# Mutating a nanobody against AriR

A glutamate juts from a helix of AriR, a biofilm and acid-resistance regulator of Enterobacteriaceae, at the edge of a leucine-rich surface. Here a nanobody is modelled against that site. Every structure and every effect on binding comes from computation, not experiment.

Target sequence: MLEDTTIHNAITDKALSSYFRSSGNLLEEESAVLGQAVTNLMLSGDNVNNKNIILSLIHSLETTSDILKADVIRKTLEIVLRYTADDM

Starting nanobody, numbered sequentially along the chain: QVQLVESGGGSVQPGGSLRLSCVVSGYTEGIELTGWFRQVPGKGLEWVSGITRSRGSTYYADSVKGRFTISQDNAKNTVYLQMNSLKPEDTAMYYCAAILDEGDSPDLDFYWGKGTQVTVSS

A model of the two together, with the target as the first chain:
Amino acid sequence: MLEDTTIHNAITDKALSSYFRSSGNLLEEESAVLGQAVTNLMLSGDNVNNKNIILSLIHSLETTSDILKADVIRKTLEIVLRYTADDM
Amino acid sequence: QVQLVESGGGSVQPGGSLRLSCVVSGYTEGIELTGWFRQVPGKGLEWVSGITRSRGSTYYADSVKGRFTISQDNAKNTVYLQMNSLKPEDTAMYYCAAILDEGDSPDLDFYWGKGTQVTVSS
């Protein structure tokens, strides 16, 4: 897991990054899921934009068999989708 | 270009049912996720449900889980939202949306319909 500062600096959508940083412990599990998606994108050399984050989360959601983990991934995806939709 | 056309909205009493349809046309090969958002006046957009193109996996917001069912008919390029046990708080404008991966574009390819109104009141 990369440092929180590195993860948030990599996210292109600064409003999205700010929302997760400002949430404190309320979104702890969702922030960890987002951080992993961002880390995976950075390691593969992909842009860390909302499109790629969404695609990464969809893949994770379809490949996990753990119902509780899947629920956290879905909630994370909901947040990213909301911020993406609001910018439209 | 992708076009999304919603239908099936209307007025029903609490406990009633409606089925929304979203016909998707144009360049559909790039679609990764199709789903529904809703907007209550005075509030922001709320994600309702989504279905993935690859596996047809379905996902729901907690507020609708167990009452709404999303499905798709790929032969007709149509996505459905079956809404059962409707409540007054489900009153909103419902939008169909699609997320596309069009190859090299770094920008989000997010397409929206014009919406269909759902009103639940006695």

The glutamate is the target's Glu62, and the binder's CDR2 loop surrounds it. CDR3 reaches the target's Lys51, Thr84 and Met88, while framework residues cover its Leu81 and Ala85. Each variant is built on the best design so far and compared with it.

## T52N + L100Y + D107P

If we make T52N + L100Y + D107P, do we lose affinity? Yes, predicted affinity falls sharply.

In CDR2, Thr52 hydrogen-bonds to the target's Glu62, while CDR3's Leu100 and Asp107 only graze its Lys51. Asparagine changes the hydrogen-bonding geometry, tyrosine adds bulk and proline restricts the backbone. The variant has no reliable pose, so the cause stays open.

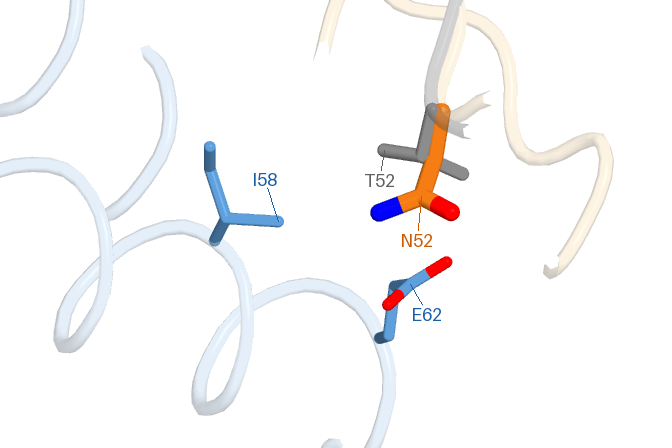
T52N near the target's Ile58 and Glu62, with the variant laid onto the earlier pose (old side chain gray, new orange, target residues blue). Dashes in these pictures mark polar contacts in a single prediction; the text goes by what most predictions agree on, which may be fewer bonds.

## T52I + R55K + D101W

Claim: the T52I + R55K + D101W variant and the best design so far bind about equally. True or false? False; the variant is predicted to bind worse.

Isoleucine lacks the hydroxyl that Thr52 offers the target's Glu62, and lysine shortens CDR2's Arg55, which bonds to that glutamate's backbone. Tryptophan removes the salt bridge from CDR3's Asp101 to the target's Lys51. No dependable pose shows which change matters.

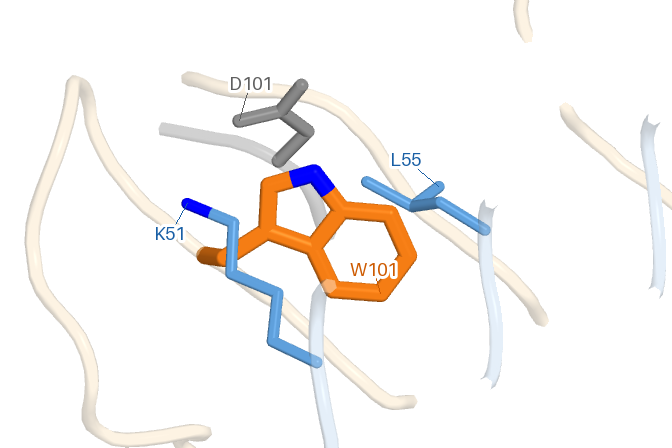
D101W beside the target's Lys51 and Leu55.

## S57D

Does the S57D variant lose affinity for the target? Yes, the prediction is a loss.

The binder's Ser57, in CDR2, hydrogen-bonds to the target's Glu62. Aspartate replaces that donor with a negative charge beside another. Repulsion is plausible in this setting, though the variant's pose is too uncertain to confirm it.

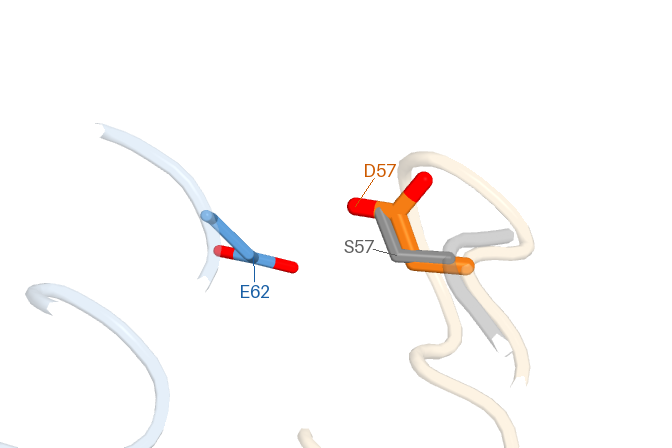
S57D beside the target's Glu62.

## Y59Q + S105D

Does Y59Q + S105D disrupt association with the target? Yes, modelled association weakens.

CDR2's Tyr59 rests against the target's Leu61 and Arg74, and CDR3's Ser105 brushes its Lys51. Glutamine gives up a broad ring and aspartate adds charge, but without a trustworthy pose neither can be blamed alone.

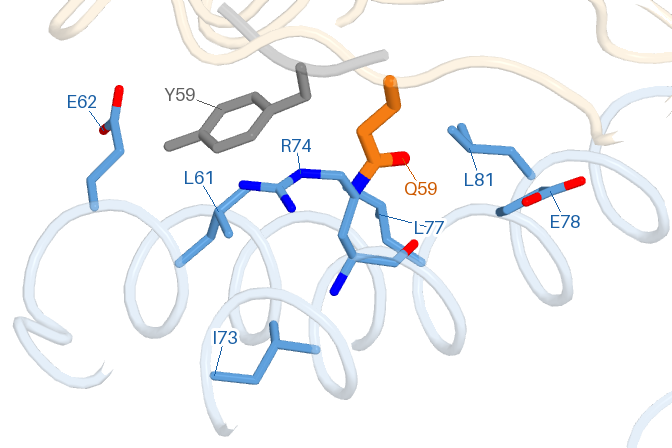
Y59Q among target residues including Leu61, Arg74, Leu77 and Leu81.

## Y59S + L100T + D101S

Could Y59S + L100T + D101S cost the binder some grip? No, the predicted grip stays about as before.

The pose shifts. The binder's Ser59 leaves the target's Leu61 but touches Arg74 and Glu78. In CDR3, Ser101 gives up the salt bridge to the target's Lys51, while Thr100 gains a backbone hydrogen bond with that lysine. Apparently neither the ring nor this salt bridge is indispensable when other contacts rearrange.

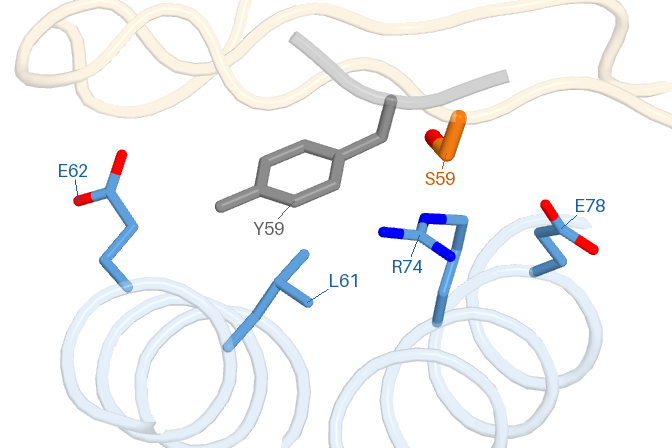
Y59S with the target's Leu61, Glu62, Arg74 and Glu78.

## S54E + S57M + L100I

If the S54E + S57M + L100I variant were made, would it lose grip? Yes, its grip is expected to loosen.

CDR2's Ser54 and Ser57 both hydrogen-bond to the target's Glu62. Glutamate brings a like charge and methionine has no hydroxyl, which may matter more than the conservative swap in CDR3. The unresolved pose leaves that a guess.

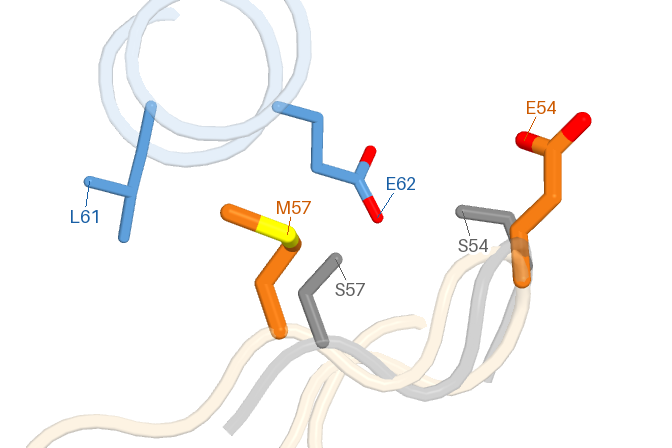
S54E and S57M near the target's Leu61 and Glu62.

## L108R

If we make L108R, do we lose affinity? Yes, computed affinity falls.

CDR3's Leu108 nestles among the target's Lys51, Thr84 and Met88. Arginine would bring a long, positively charged side chain next to the lysine and a nonpolar methionine. That mismatch is a likely cause, although no convincing pose emerges.

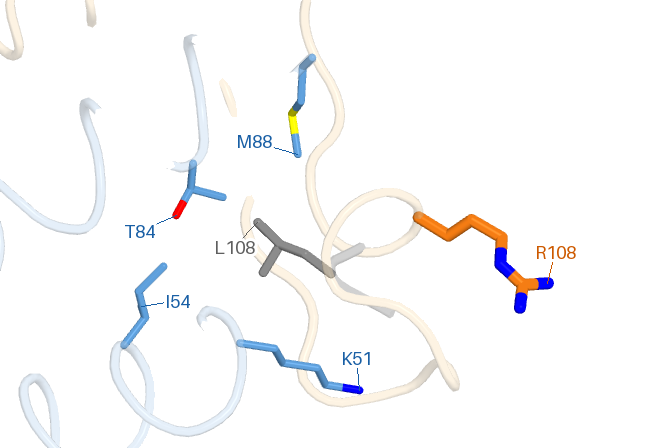
L108R near the target's Lys51, Ile54, Thr84 and Met88, with the variant laid onto the earlier pose.

## R55G + S57N + L108P

Claim: the R55G + S57N + L108P variant binds about as well as the best design so far. True or false? False; it is predicted to bind worse.

Glycine strips away the binder's Arg55 side chain, which lies along the target's Glu62, and asparagine alters the neighbouring donor at 57. Proline constrains CDR3 where it meets the target's Met88. The pose is uncertain and the effects cannot be separated.

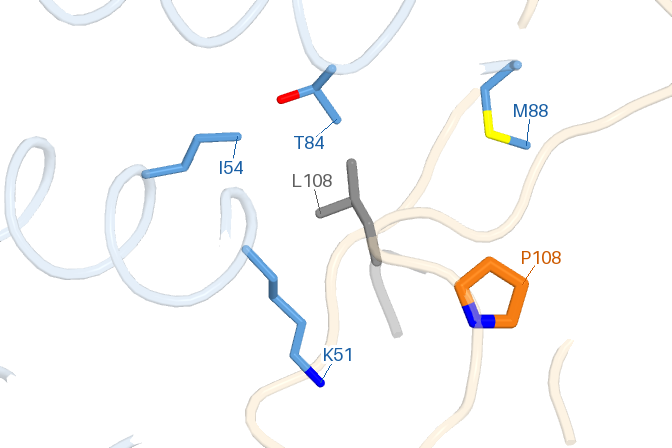
L108P with the target's Lys51, Ile54, Thr84 and Met88.

## Y59F + G103D

Does the Y59F + G103D variant lose affinity? No, it gains a great deal of predicted affinity and becomes the best design so far.

In a shifted pose, the binder's Phe59 keeps the target's Leu61 and Arg74 and adds Leu77 and Glu78. Losing the hydroxyl may let the ring settle into this partly nonpolar patch. The binder's Thr52 also reaches the target's Ile58. In CDR3, Gly103 only skimmed the target's Lys51 and Asp103 makes no lasting contact, but it could shape the loop, so the credit belongs to the pair.

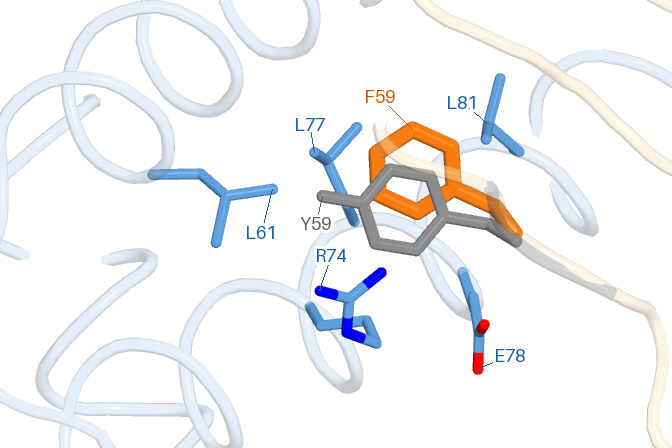
Y59F with the target's Leu61, Arg74, Leu77, Glu78 and Leu81, the old binder laid onto the new pose.

## E32D + E102P

Does E32D + E102P disrupt association? Yes, severely, according to the prediction.

CDR1's Glu32 leans on the target's Leu55, and CDR3's Glu102 hardly meets its Lys51. Aspartate holds the charge on a shorter arm, while proline may distort CDR3. No credible pose distinguishes these possibilities.

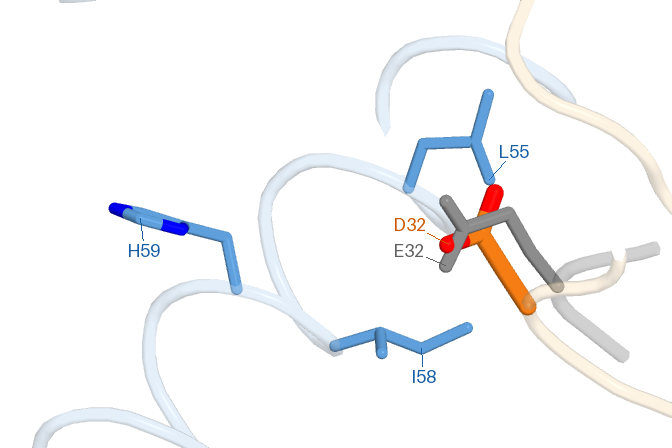
E32D near the target's Leu55, Ile58 and His59.

## R55K + T58Y + L108V

Could R55K + T58Y + L108V cost the binder some grip? No, the modelled grip holds about steady.

The binder's Lys55 reproduces arginine's contacts with the target's Glu62, as suits another long, positive side chain. CDR2's Tyr58 loses a backbone hydrogen bond to the target's Arg74, and Val108 loses one to its Lys51. The binder's Ser54 regains a bond to Glu62, perhaps compensating.

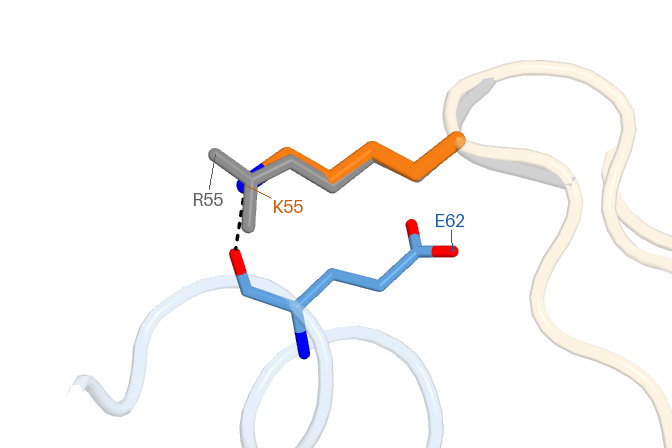
R55K beside the target's Glu62.

## S54Y

If the S54Y variant were made, would it lose grip? No, its predicted grip is much the same.

In the present pose, serine and tyrosine at binder position 54 both merely skirt the target's Glu62. This edge position seems to have room for a ring but little to offer it.

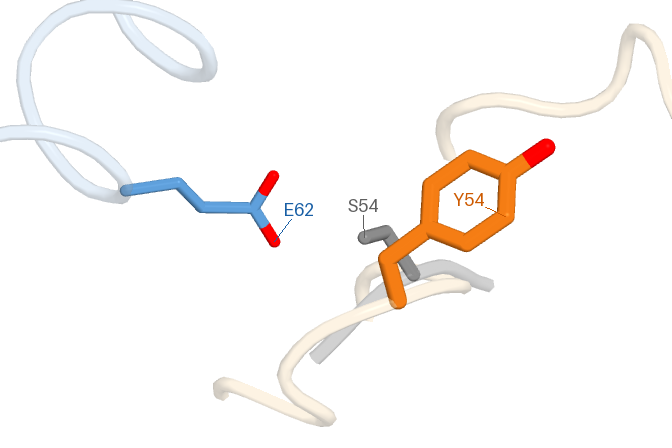
S54Y near the target's Glu62.

## I99Q

If we make I99Q, do we lose affinity? Yes, predicted affinity drops steeply.

CDR3's Ile99 presses against the target's Lys51, close to its Ile54 and Leu55. The lysine's hydrocarbon stem and these neighbours suit a branched, nonpolar side chain. Burying glutamine's amide there is probably costly, though the variant has no reliable pose to inspect.

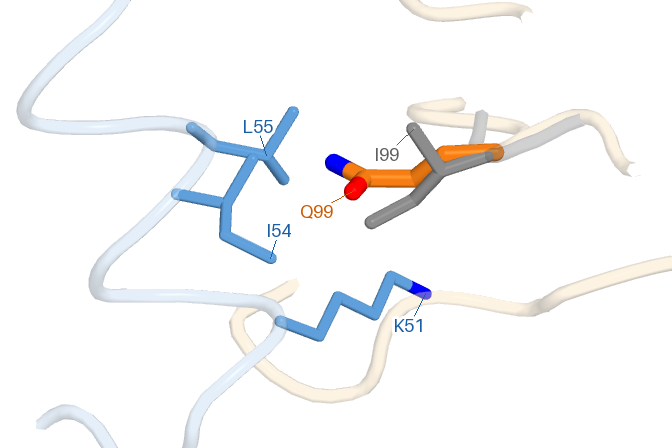
I99Q near the target's Lys51, Ile54 and Leu55, with the variant laid onto the earlier pose.

## T52M + S105T

Claim: the T52M + S105T variant matches the best design so far in binding. True or false? False; its computed binding is weaker.

The binder's Met52 still touches the target's Ile58 and Glu62 and adds Leu61, but loses threonine's hydrogen bond to the glutamate. Thr105 gains a backbone bond with the target's Lys51, where serine had no steady contact. Meanwhile the binder's Glu32 approaches the like-charged Glu62, and its Thr58 releases the target's Arg74. These costs may outweigh the added contacts.

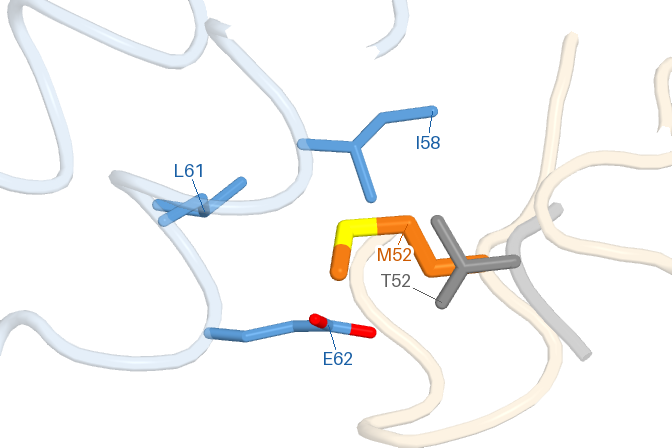
T52M with the target's Ile58, Leu61 and Glu62.

## F110L

Does the F110L variant lose affinity? Yes, it is expected to.

CDR3's Phe110 covers the target's Thr84 and Met88, whereas leucine only just reaches the methionine. Both side chains are nonpolar, so the ring's size and flat face are probably what count.

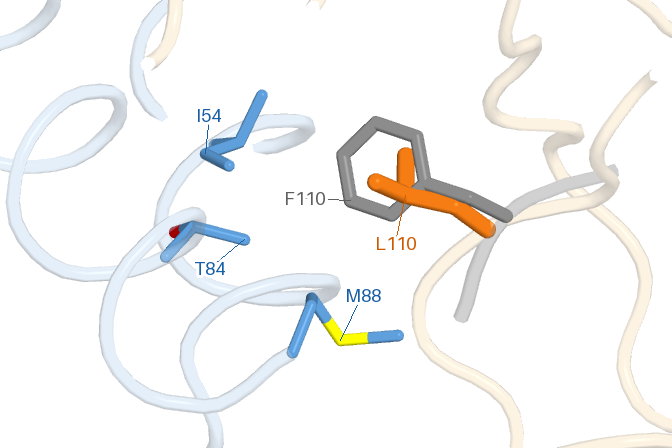
F110L near the target's Ile54, Thr84 and Met88.

## E32A

Does E32A disrupt association? No, predicted association improves, and this becomes the best design so far.

The binder's Ala32 makes less contact with the target's Leu55 than glutamate does. The likely benefit is removing a charge from beside a leucine and from the vicinity of the target's Glu62; the earlier aspartate kept that charge. The binder's Ser54 bonds to Glu62 again, but it also does so in variants that fail to improve.

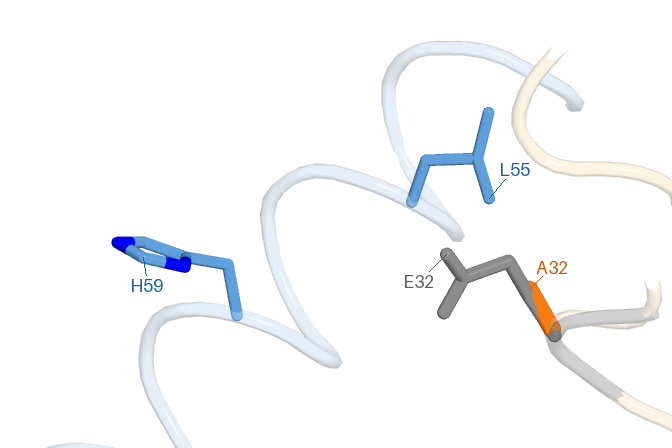
E32A near the target's Leu55 and His59.

## S57D + L100P

Could S57D + L100P cost the binder some grip? No, the computed grip is roughly unchanged.

The binder's Asp57 does sit near the like-charged Glu62 of the target, which loses hydrogen bonds from binder positions 52, 54 and 57. Yet it also touches the target's Leu61 and forms a salt bridge with Arg74. In CDR3, Pro100 and Ser105 engage the target's Lys51. These gains may explain why a mutation unfavorable by itself in the starting design is tolerated here.

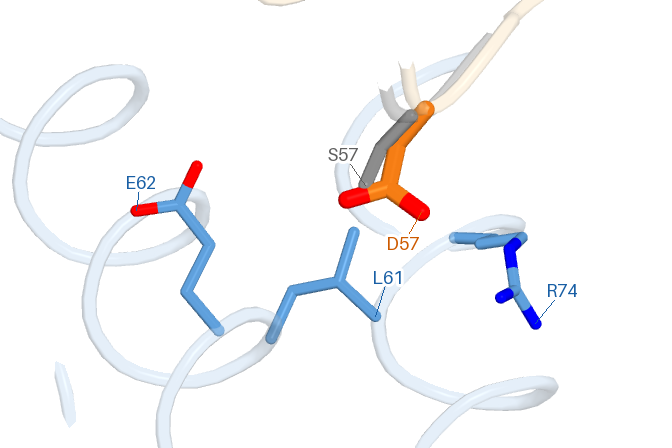
S57D among the target's Leu61, Glu62 and Arg74.

## L33I + S54R + F110Y

If the L33I + S54R + F110Y variant were made, would it lose grip? No, its predicted grip tightens, and all three mutations are kept.

The binder's Tyr110 retains the target's Thr84 and Met88, reaches Lys51 and hydrogen-bonds to Asp87. CDR1's Ile33 preserves leucine's contacts with the target's Ile58 and Leu81. The binder's Arg54 scarcely touches the target's Glu62, which loses its bonds from positions 52, 54 and 57. Tyrosine offers the clearest explanation, but no variant isolates it.

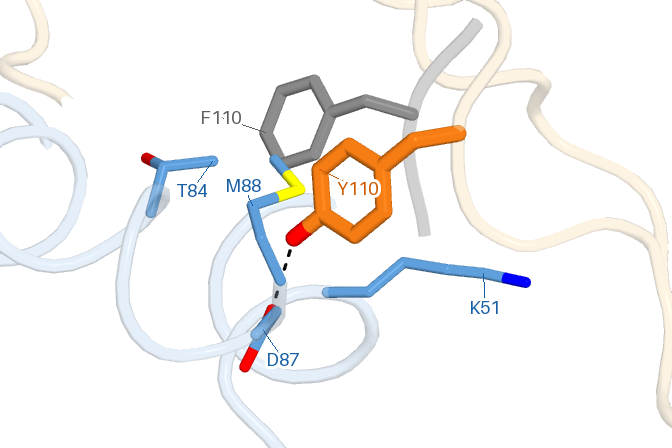
F110Y with the target's Lys51, Thr84, Asp87 and Met88.

## What AriR asks of a binder

The best design overall carries E32A + L33I + S54R + Y59F + G103D + F110Y. Its modelled interface is confident, and it is predicted to bind far better than the starting nanobody.

Final sequence: QVQLVESGGGSVQPGGSLRLSCVVSGYTEGIAITGWFRQVPGKGLEWVSGITRRRGSTFYADSVKGRFTISQDNAKNTVYLQMNSLKPEDTAMYYCAAILDEDDSPDLDYYWGKGTQVTVSS

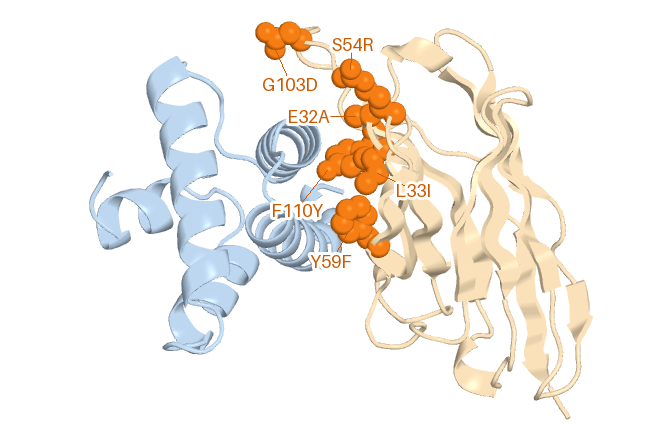
The final complex, with the target pale blue, the binder pale orange and side chains that differ from the start as orange spheres.

The predictions favor nonpolar coverage of the target's helices. Binder position 99 suits isoleucine, against the target's Lys51, Ile54 and Leu55. Position 110 needs an aromatic ring over its Thr84 and Met88, with tyrosine also reaching Asp87. Phenylalanine at 59 fits beside the target's Leu77 and Leu81, and position 32 does best small and uncharged. The binder's Ile33, Phe37, Leu45, Trp47 and Trp112 complete this surface.

Polar contacts line the edges. Arginine or lysine at binder position 55 meets the target's Glu62, although the surrounding hydroxyl bonds prove dispensable. In the final model, the binder's Asp62, Lys65 and Asp109 pair with the target's Arg82, Glu78 and Lys51, respectively.

The predictions argue against glutamine at binder position 99, leucine at 110, arginine at 108, and acidic side chains near the target's Glu62 unless they find a compensating partner.